# Pairing a minibinder with a strand of organic hydroperoxide resistance protein

An exposed β-strand offers backbone hydrogen bonds that almost any other strand could make, so a binder must find its specificity in the side chains around them. On this organic hydroperoxide resistance protein from leotiomyceta, that meant fitting a mixture of small nonpolar surfaces and charged glutamates without burying a charge unpartnered. The structures and outcomes described here were computed from models of the interface, not measured.

Target sequence: MAKALGGQGDVGKTNPEELFAAGYGACFQSAMNASAISLKIKMPEREEDSVVETTVHLVGDMKKLDMGIRVDMKVKVKGLERNQLEKVVAKAKEVCPYSRATKGNVTTNIEVVHG

Starting 65-residue minibinder: SRIDLTITVRQPNNGSPKMEIIVSADDDNADLARDAIESLAESYADAGYDVEKSREDGEWRLRVR

Backbone model:
């Protein structure tokens, strides 16, 4: 439990925002890999050439018990043309369970960063 | 008080432990950002990962491998 959410004083606790970001990023990377196969688009073989950066913004007012999150994601894939990567990302949004779970409730922006 | 804390997780394809976590906050919540990265560093180190904490461009960074 993060201290920002009223943790009980113990340190070394998991951070819910980090866990969400890591889970979403991993899920989205898997969804992109599966989507690329379906679209017959070859994803790069080197792990460092396909990177997802998932940012969770924890925002709100703790005194009013009014906290929320927003998500920004940057997808950085080398060796694909922009239009190919955009197709993979569009399909990944349809199939990724985290994207489906957050739709209509959590402001989410997914940016394709051509590299 | 208002809170605006961001946590960024940078993940290469493959679920590699070569993960990077970036934490920042507005000035009013700088202590929260420092506490978060220190707690994450302890958690990953306790779990057996090699961790390297740094401060770059006004942001805390934790490299996990």
């Amino acid at each position: 439990m993060a201290k920002a959410l009223g943790g009980q004083g113990d340190v070394g606790k998991t951070n819910p925002e980090e866990l969400f970001a890591a889970g979403y990023g991993a899920c989205f990377q898997s969804a992109m890999n599966a989507s690329a196969i379906s679209l017959k688009i070859k994803m790069p073989e080197r792990e460092e050439d396909s990177v997802v950066e998932t940012t969770v913004h924890l925002v709100g007012d703790m005194k009013k018990l009014d906290m929320g999150i927003r998500v920004d994601m940057k997808v950085k894939v080398k060796g694909l043309e922009r239009n190919q990567l955009e197709k993979v990302v569009a399909k990944a949004k349809e199939v990724c369970p985290y994207s489906r779970a957050t739709k209509g409730n959590v402001t989410t922006n997914i940016e394709v960063v051509h590299g | 008080s208002r809170i605006d804390l961001t946590i960024t997780v940078r993940q290469p394809n493959n679920g590699s432990p070569k993960m990077e976590i970036i934490v920042s906050a507005d000035d009013d919540n700088a202590d929260l950002a420092r506490d978060a990265i220190e707690s994450l560093a302890e958690s990953y180190a306790d779990a057996g990962y090699d961790v390297e904490k740094s401060r770059e461009d006004g942001e805390w960074r934790l490299r996990v491998r």

In the starting model, the binder's first strand ran alongside the target's strand from Val52 to Gly60. Binder Ile7, Val9 and Gln11 faced a target helix carrying Glu18, Ala21 and Ala22, while Leu40 and Tyr44 of the binder's helix also met target Glu18. Each round altered the baseline, the best design up to that point. Changes always refer to binder residues.

## Round 1: Leu5Gln/Arg10His

This pair was predicted to bind worse, and no reliable bound structure emerged. In the binder's first strand, Leu5 had packed and paired its backbone with target Leu58, while Arg10 had formed salt bridges with target Glu48 and Glu53. Glutamine is polar and histidine is short and mostly uncharged, so either loss could have mattered. The baseline stayed.

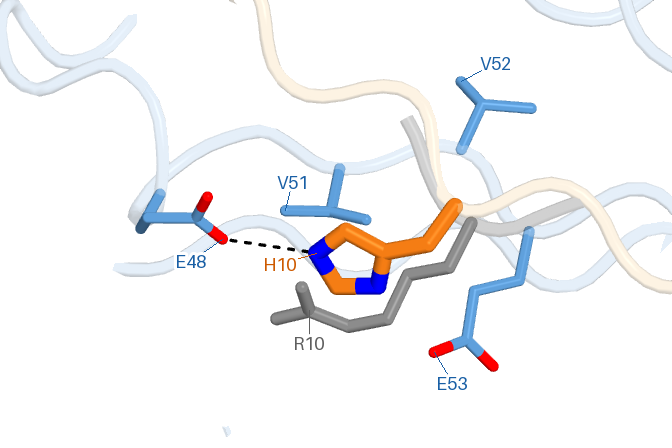
Arg10His near target Glu48, Val51 and Glu53, with the old side chain gray, the new one orange and target residues blue. Throughout, dashed lines are the polar contacts of just the one model drawn; some don't hold up in repeat predictions, and the text doesn't count them.

## Round 2: Leu5Ala/Ala36Arg

A weaker binder was expected from these changes, and the model could not place it with confidence. Alanine removed most of the side chain that had met target Leu58. In the binder's helix, bulky arginine replaced an alanine that had only grazed target Asn15. Lost packing and crowding were both plausible causes, and neither change was kept.

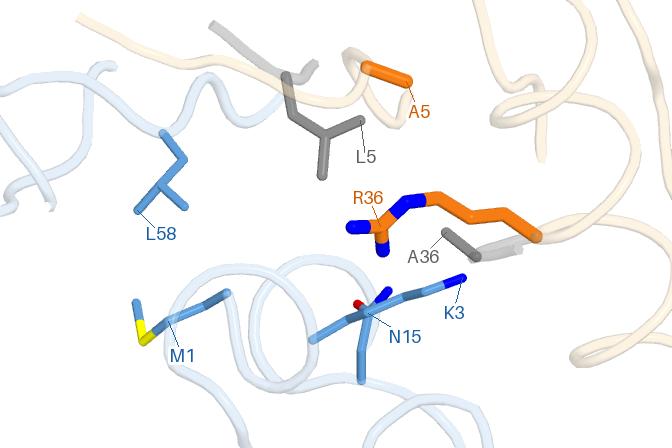
Leu5Ala and Ala36Arg with target Asn15 and Leu58.

## Round 3: Ser39Arg/Tyr44Met

These helix changes were predicted to diminish binding, leaving the docking uncertain. Binder Tyr44 had packed against target Glu18 and hydrogen-bonded to it, a bond methionine's side chain cannot donate. Binder Ser39 had lain just within reach of target Lys13, where arginine might bring like charges together. The pair was dropped.

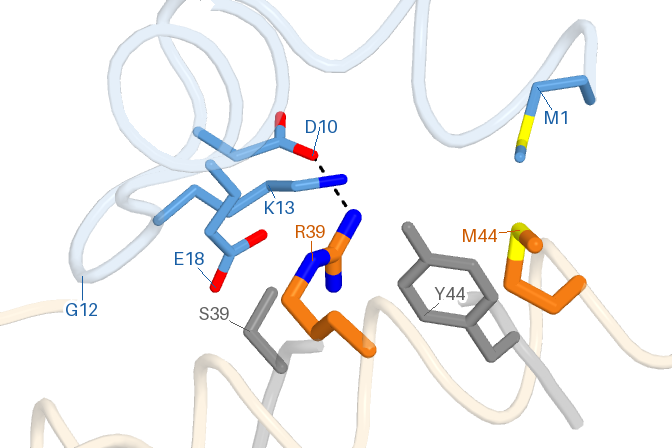
Ser39Arg and Tyr44Met with target Gly12, Lys13 and Glu18.

## Round 4: Gln11Trp/Pro12Lys

The variant was predicted to bind worse and was discarded, with no dependable complex to inspect. Binder Gln11 had rested against target Ala22 and Gly25 and hydrogen-bonded to the Ala22 backbone, a space tryptophan may have overfilled. Binder Pro12 had packed against target Glu47 and Glu48. Lysine suited their charge but gave up proline's rigidity at the strand's end.

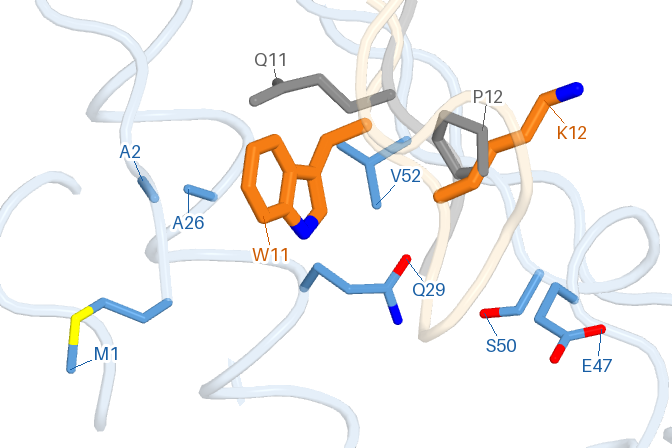
Gln11Trp and Pro12Lys with target Ala26, Gln29, Glu47 and Val52.

## Round 5: Ser1Val/Lys18Phe

Predicted binding was essentially unchanged, so the baseline stood. At the binder's tip, valine brushed target Asp61, Met62 and Lys63 much as serine had. In the loop after the first strand, binder Lys18 had only skimmed target Glu48, and phenylalanine found no lasting partner. Both side chains apparently had little to lose.

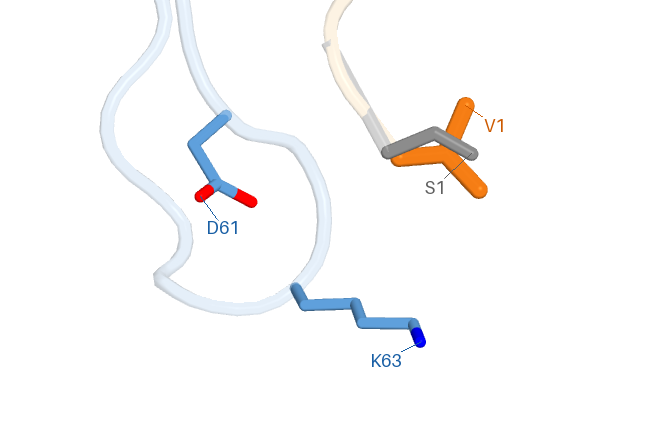
Ser1Val beside target Asp61 and Lys63.

## Round 6: Arg10Lys/Ser39Asn

This design was expected to bind about as well as the baseline and did not replace it. Binder Lys10 kept the salt bridge to target Glu53 but lost arginine's contacts with Glu48 and Val51. Binder Asn39 now packed against target Lys13. A positive charge at position 10 may have been enough, although the helix could have offset a small loss.

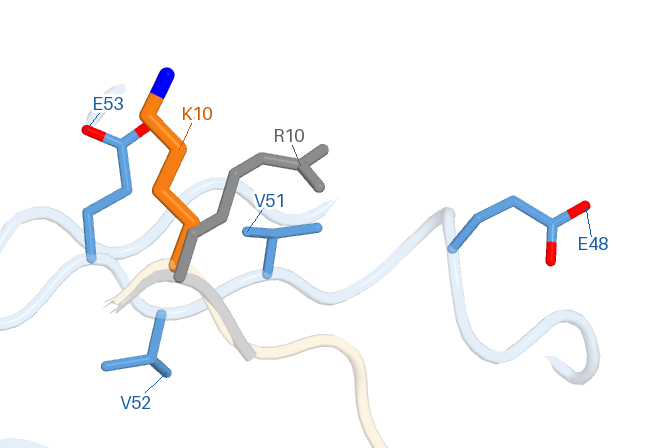
Arg10Lys with target Glu48, Val51 and Glu53.

## Round 7: Leu5Arg/Arg10Thr

Together, these changes were predicted to diminish binding, and no credible arrangement was found. Arginine put a charge where binder Leu5 had met the nonpolar target Leu58. Threonine suits a strand, but at binder position 10 it offered neither the reach nor the charge to engage target Glu48 and Glu53. Both were set aside.

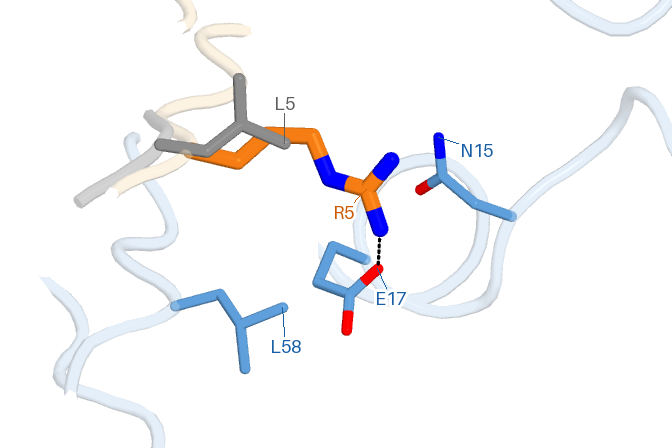
Leu5Arg with target Asn15, Glu17 and Leu58.

## Round 8: Leu5Ile/Arg10Ile

The double isoleucine variant was expected to be a weaker binder, and its placement was unresolved. Binder position 5 remained hydrophobic, though isoleucine branches closer to the backbone and might fit target Leu58 differently. Position 10 lost its charge beside the target's glutamates, which might alone explain the result. The baseline was retained.

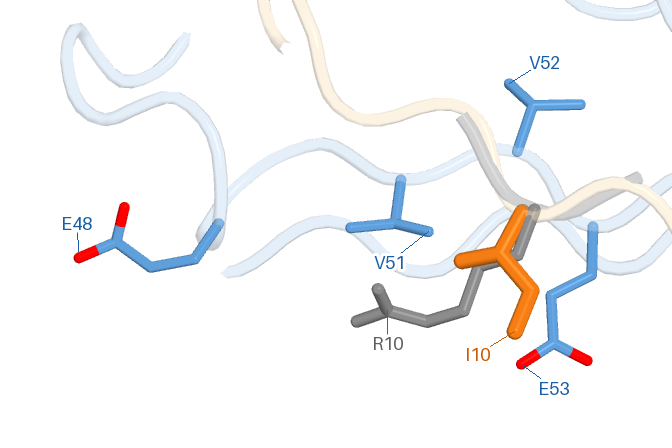
Arg10Ile with target Glu48, Val51 and Glu53.

## Round 9: Leu5Glu/Ala36Val

This combination was predicted to bind worse, again without a trustworthy complex, and was rejected. Glutamate brought a charge to the binder's contact with target Leu58, while valine added modest bulk near target Asn15. Every Leu5 replacement so far had accompanied a predicted loss, suggesting that leucine's shape and nonpolar character mattered, but none had been tested alone.

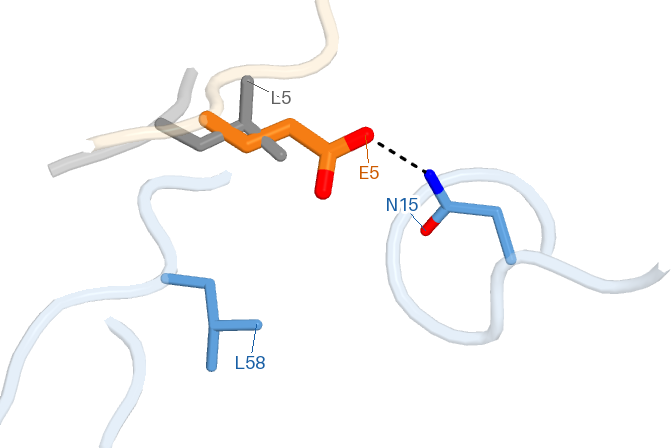
Leu5Glu with target Asn15 and Leu58.

## Round 10: Asn14Gly/Leu40Ile

These changes were predicted to boost binding, and both entered the baseline. Binder Ile40 packed against target Asn15 and Glu18, as leucine had, and loop residue Gly14 stayed at the fringe of target Glu47. Elsewhere, binder Ile3 gained packing against target Leu58. A subtly better helix fit or a freer loop was possible, but the contacts offered no clear explanation.

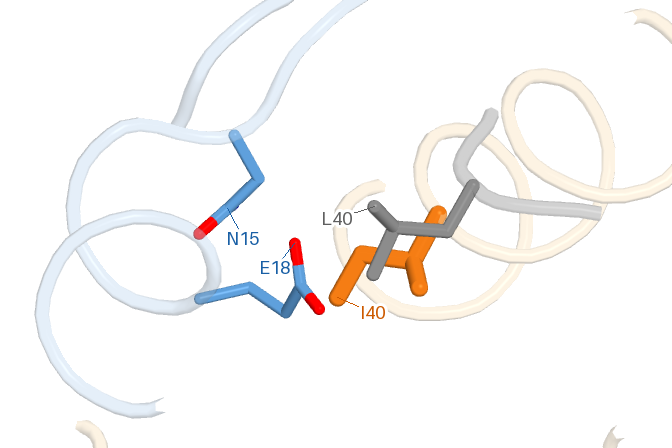
Leu40Ile with target Asn15 and Glu18.

## Round 11: Gly15Pro/Lys18Arg

With these loop changes, the design was predicted to bind better and became the baseline. Neither old residue had held a consistent target contact. Binder Arg18 now formed a salt bridge with target Glu48, and Pro15 lightly touched target Glu47. Binder Asn13 shifted its packing from target Glu47 to Ser50. Arginine's broad charged group and proline's stiffness could each have helped settle the loop.

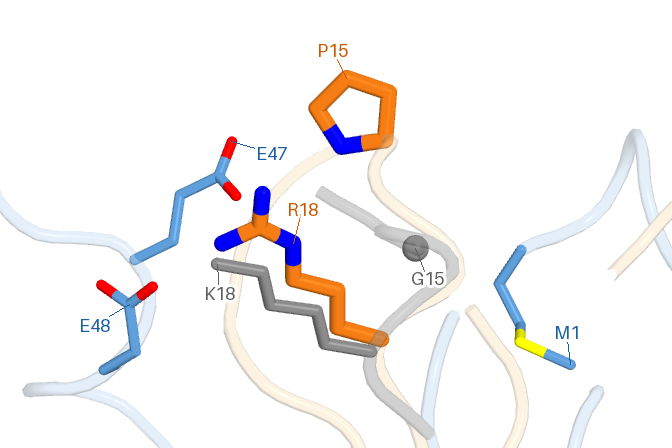
Gly15Pro and Lys18Arg with target Glu47 and Glu48.

## Round 12: Thr6Ser/Pro17Gly

This variant was expected to be a much stronger binder, and both changes were carried forward. In the strand, binder Thr6 had packed against target His57, whereas serine hydrogen-bonded to it. In the loop, binder Pro17 had lacked a stable partner, but Gly17 and its neighbor Ser16 now made backbone hydrogen bonds to target Glu47.

Glycine has the backbone NH that proline lacks and can adopt more conformations, which plausibly let the loop fit around the glutamate. Binder Arg18 lost its salt bridge to target Glu48, and binder Arg10 now paired with Glu48 instead of Glu53. The gain could not be assigned to either change alone.

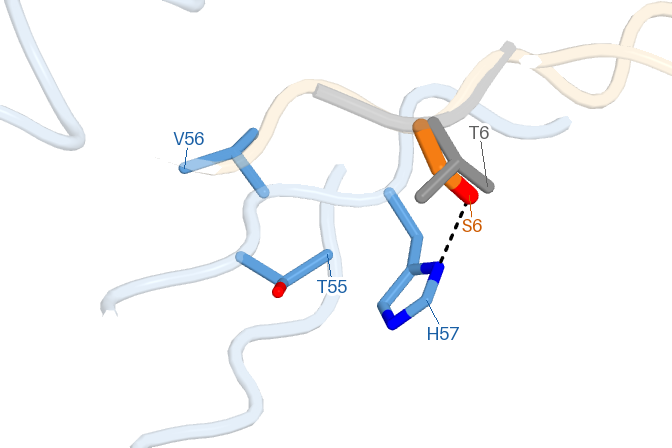
Thr6Ser with target Thr55, Val56 and His57.

## Round 13: Pro12Ser/Glu42Asp

Here the changes were predicted to diminish binding and were not kept. Binder Pro12 had packed against target Glu48, but serine made only glancing contacts. Nearby, binder Arg10 switched back to target Glu53 and binder Gln11 left target Gly25, suggesting that the strand's end had shifted. In the helix, binder Glu42 had formed a salt bridge with target Lys13, which the shorter aspartate did not maintain.

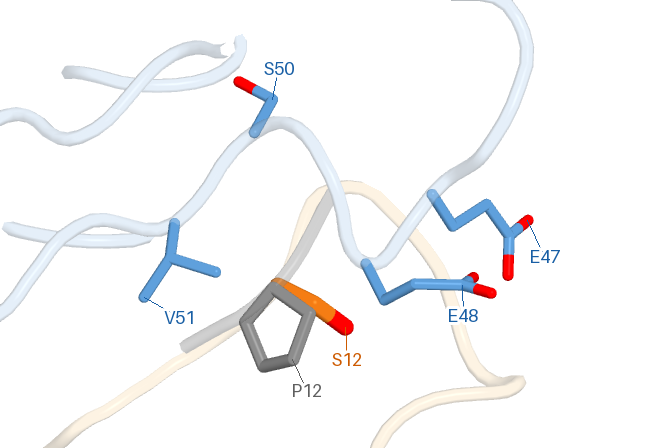
Pro12Ser with target Glu47, Glu48, Ser50 and Val51.

## Round 14: Arg2Asn/Asp4Asn

Little difference in binding was predicted, and the baseline remained. Binder Arg2 had packed against target Gly60, which asparagine only brushed. Binder Asn4, like the aspartate before it, stayed on the margin of target Leu58 and Val59. Neither charge had been in a salt bridge with the target, perhaps explaining the tolerance.

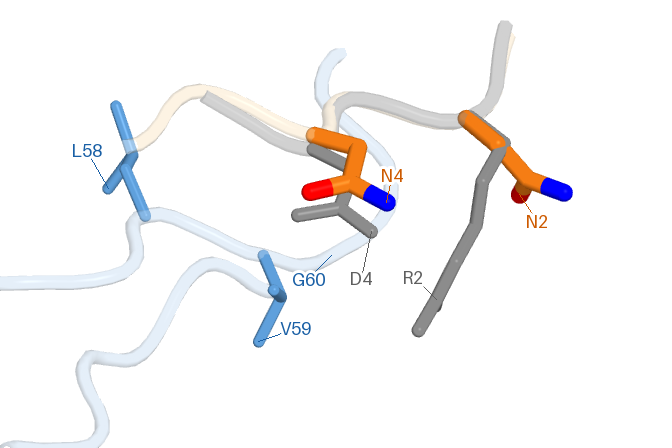
Arg2Asn and Asp4Asn with target Leu58, Val59 and Gly60.

## Round 15: Arg2Asn/Tyr44Lys

This pair was expected to leave binding about the same and was not adopted. Binder Asn2 now hydrogen-bonded to target Gly60 and Asp61. Binder Lys44 replaced tyrosine's packing and hydrogen bond at target Glu18 with a salt bridge. Set beside the methionine of round 3, this suggested that a polar partner for Glu18 mattered more than an aromatic ring.

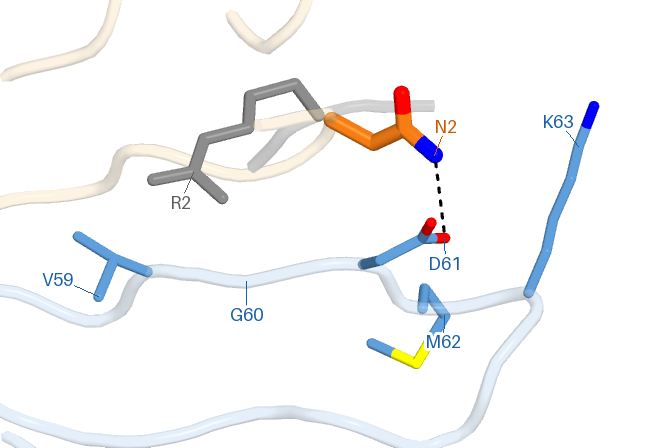
Arg2Asn with target Gly60, Asp61 and Met62.

## Round 16: Arg18Met/Glu42Tyr

Binding was predicted to hold steady, leaving the baseline in place. Binder Met18 kept the backbone hydrogen bond to target Glu48 that arginine had by then been making, a contact needing no charged side chain. Binder Tyr42 gave up the salt bridge to target Lys13 and merely grazed target Val11. That bridge therefore looked dispensable, pointing tentatively to Pro12Ser as the costlier change in round 13.

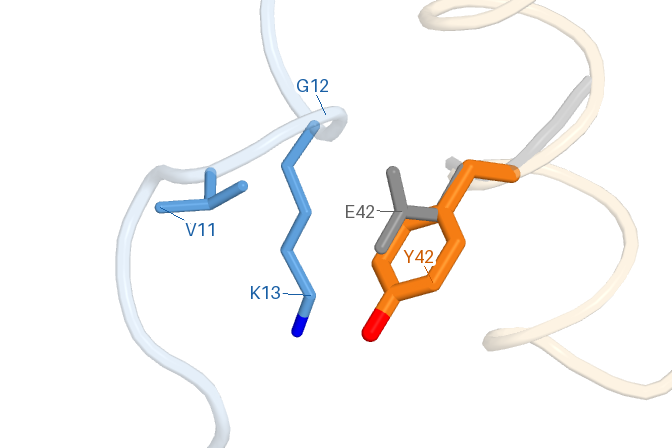
Glu42Tyr with target Val11, Gly12 and Lys13.

## Round 17: Ile3Leu/Asp4Glu

The design was expected to be neither stronger nor weaker as a binder, and the baseline was kept. Binder Leu3 preserved the packing against target Met62 and Met67 but lost isoleucine's contact with Leu58. Binder Glu4 reached further than aspartate, packing against target Val59 and forming a salt bridge with Arg70. The gain and loss may have cancelled, or both may have been minor.

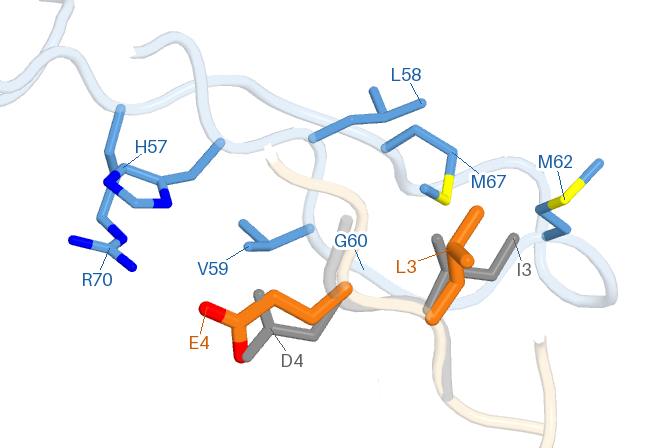
Ile3Leu and Asp4Glu with target Leu58, Val59, Met62, Met67 and Arg70.

## Round 18: Ile7Leu/Pro12Phe

This variant was predicted to bind far worse and was discarded. Binder Leu7 kept isoleucine's contacts with target Glu17, Glu18 and Val56, and Phe12 added target Glu47 and Val51 to proline's packing against Glu48. Yet binder Leu5 lost its packing on target Leu58, Arg10 traded target Glu48 for Glu53, and Asn13 lost its backbone bond to target Glu47. Leucine's different branching or the loss of proline's constraint may have disturbed the whole strand.

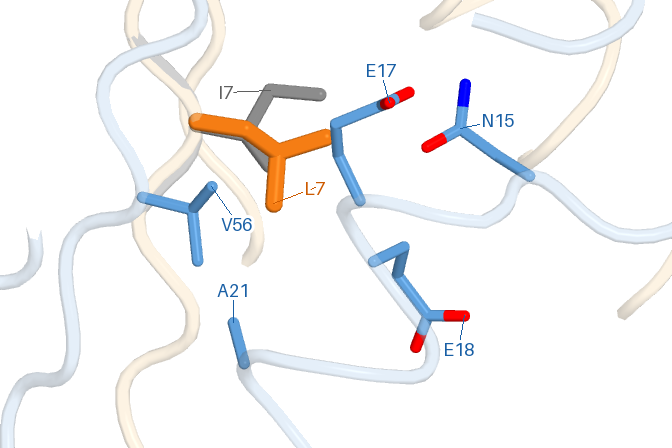
Ile7Leu with target Glu17, Glu18, Ala21 and Val56.

## Round 19: Ile40Trp/Asp46Phe

A much weaker binder was expected from these helix changes, so neither was retained. Binder Trp40 still packed against target Asn15 and Glu18, while Phe46 lost aspartate's faint contact with target Asp10. The contacts did not explain so large a drop. Tryptophan may have been too bulky for a space that had suited leucine and isoleucine.

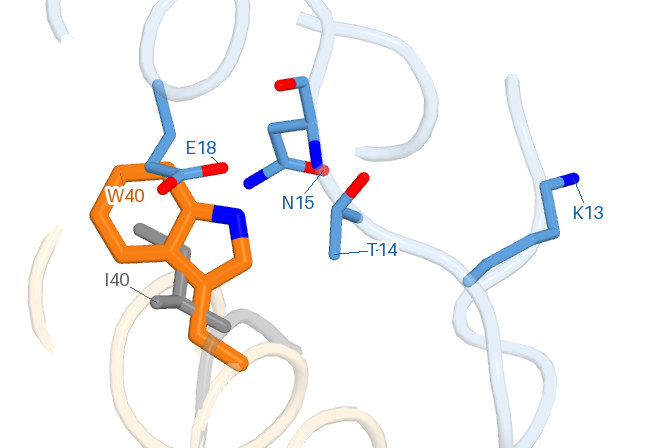
Ile40Trp with target Lys13, Thr14, Asn15 and Glu18.

## The final design

The best design came from round 12 and carried Thr6Ser/Asn14Gly/Gly15Pro/Pro17Gly/Lys18Arg/Leu40Ile. It was predicted to bind far better than the start, with a confidently modelled interface.

Final sequence: SRIDLSITVRQPNGPSGRMEIIVSADDDNADLARDAIESIAESYADAGYDVEKSREDGEWRLRVR

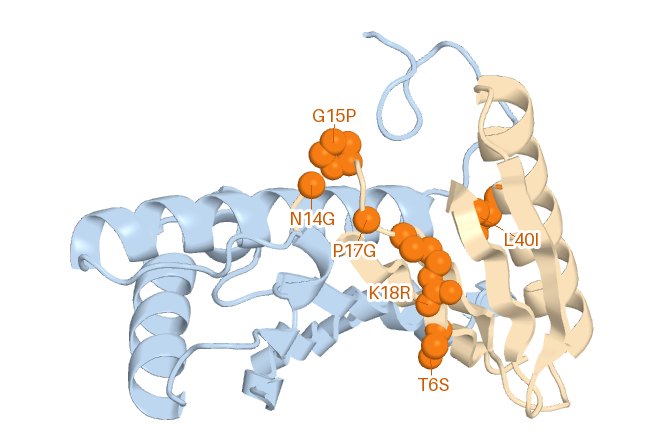
The final complex, with the target pale blue, the binder pale orange and side chains that differ from the start as orange spheres.

## What this target wants from a binder

The predictions favored a strand paired with the target's Val52 to Gly60 through binder positions 3, 5, 7, 9 and 11. Isoleucine or leucine suited position 3, beside target Met62 and Met67. Leu5 against target Leu58, and Ile7, Val9 and Gln11 against the target's helix, looked worth preserving, although Val9 was never varied. Position 10 favored arginine or lysine near the target's glutamates, and position 12 favored proline.

The largest predicted gain combined binder Ser6, hydrogen-bonding to target His57, with Gly17 in a loop that offered its backbone to target Glu47. In the binder's helix, the models favored a medium-sized aliphatic residue at position 40 and a partner for target Glu18, tyrosine or lysine, at position 44. Binder positions 1, 2, 4, 18 and 42 were more forgiving.

The predictions argued against replacing binder Leu5 or Pro12, removing the charge at position 10, or putting tryptophan at position 11 or 40. Because every round paired its changes, these preferences remain inferences about individual residues.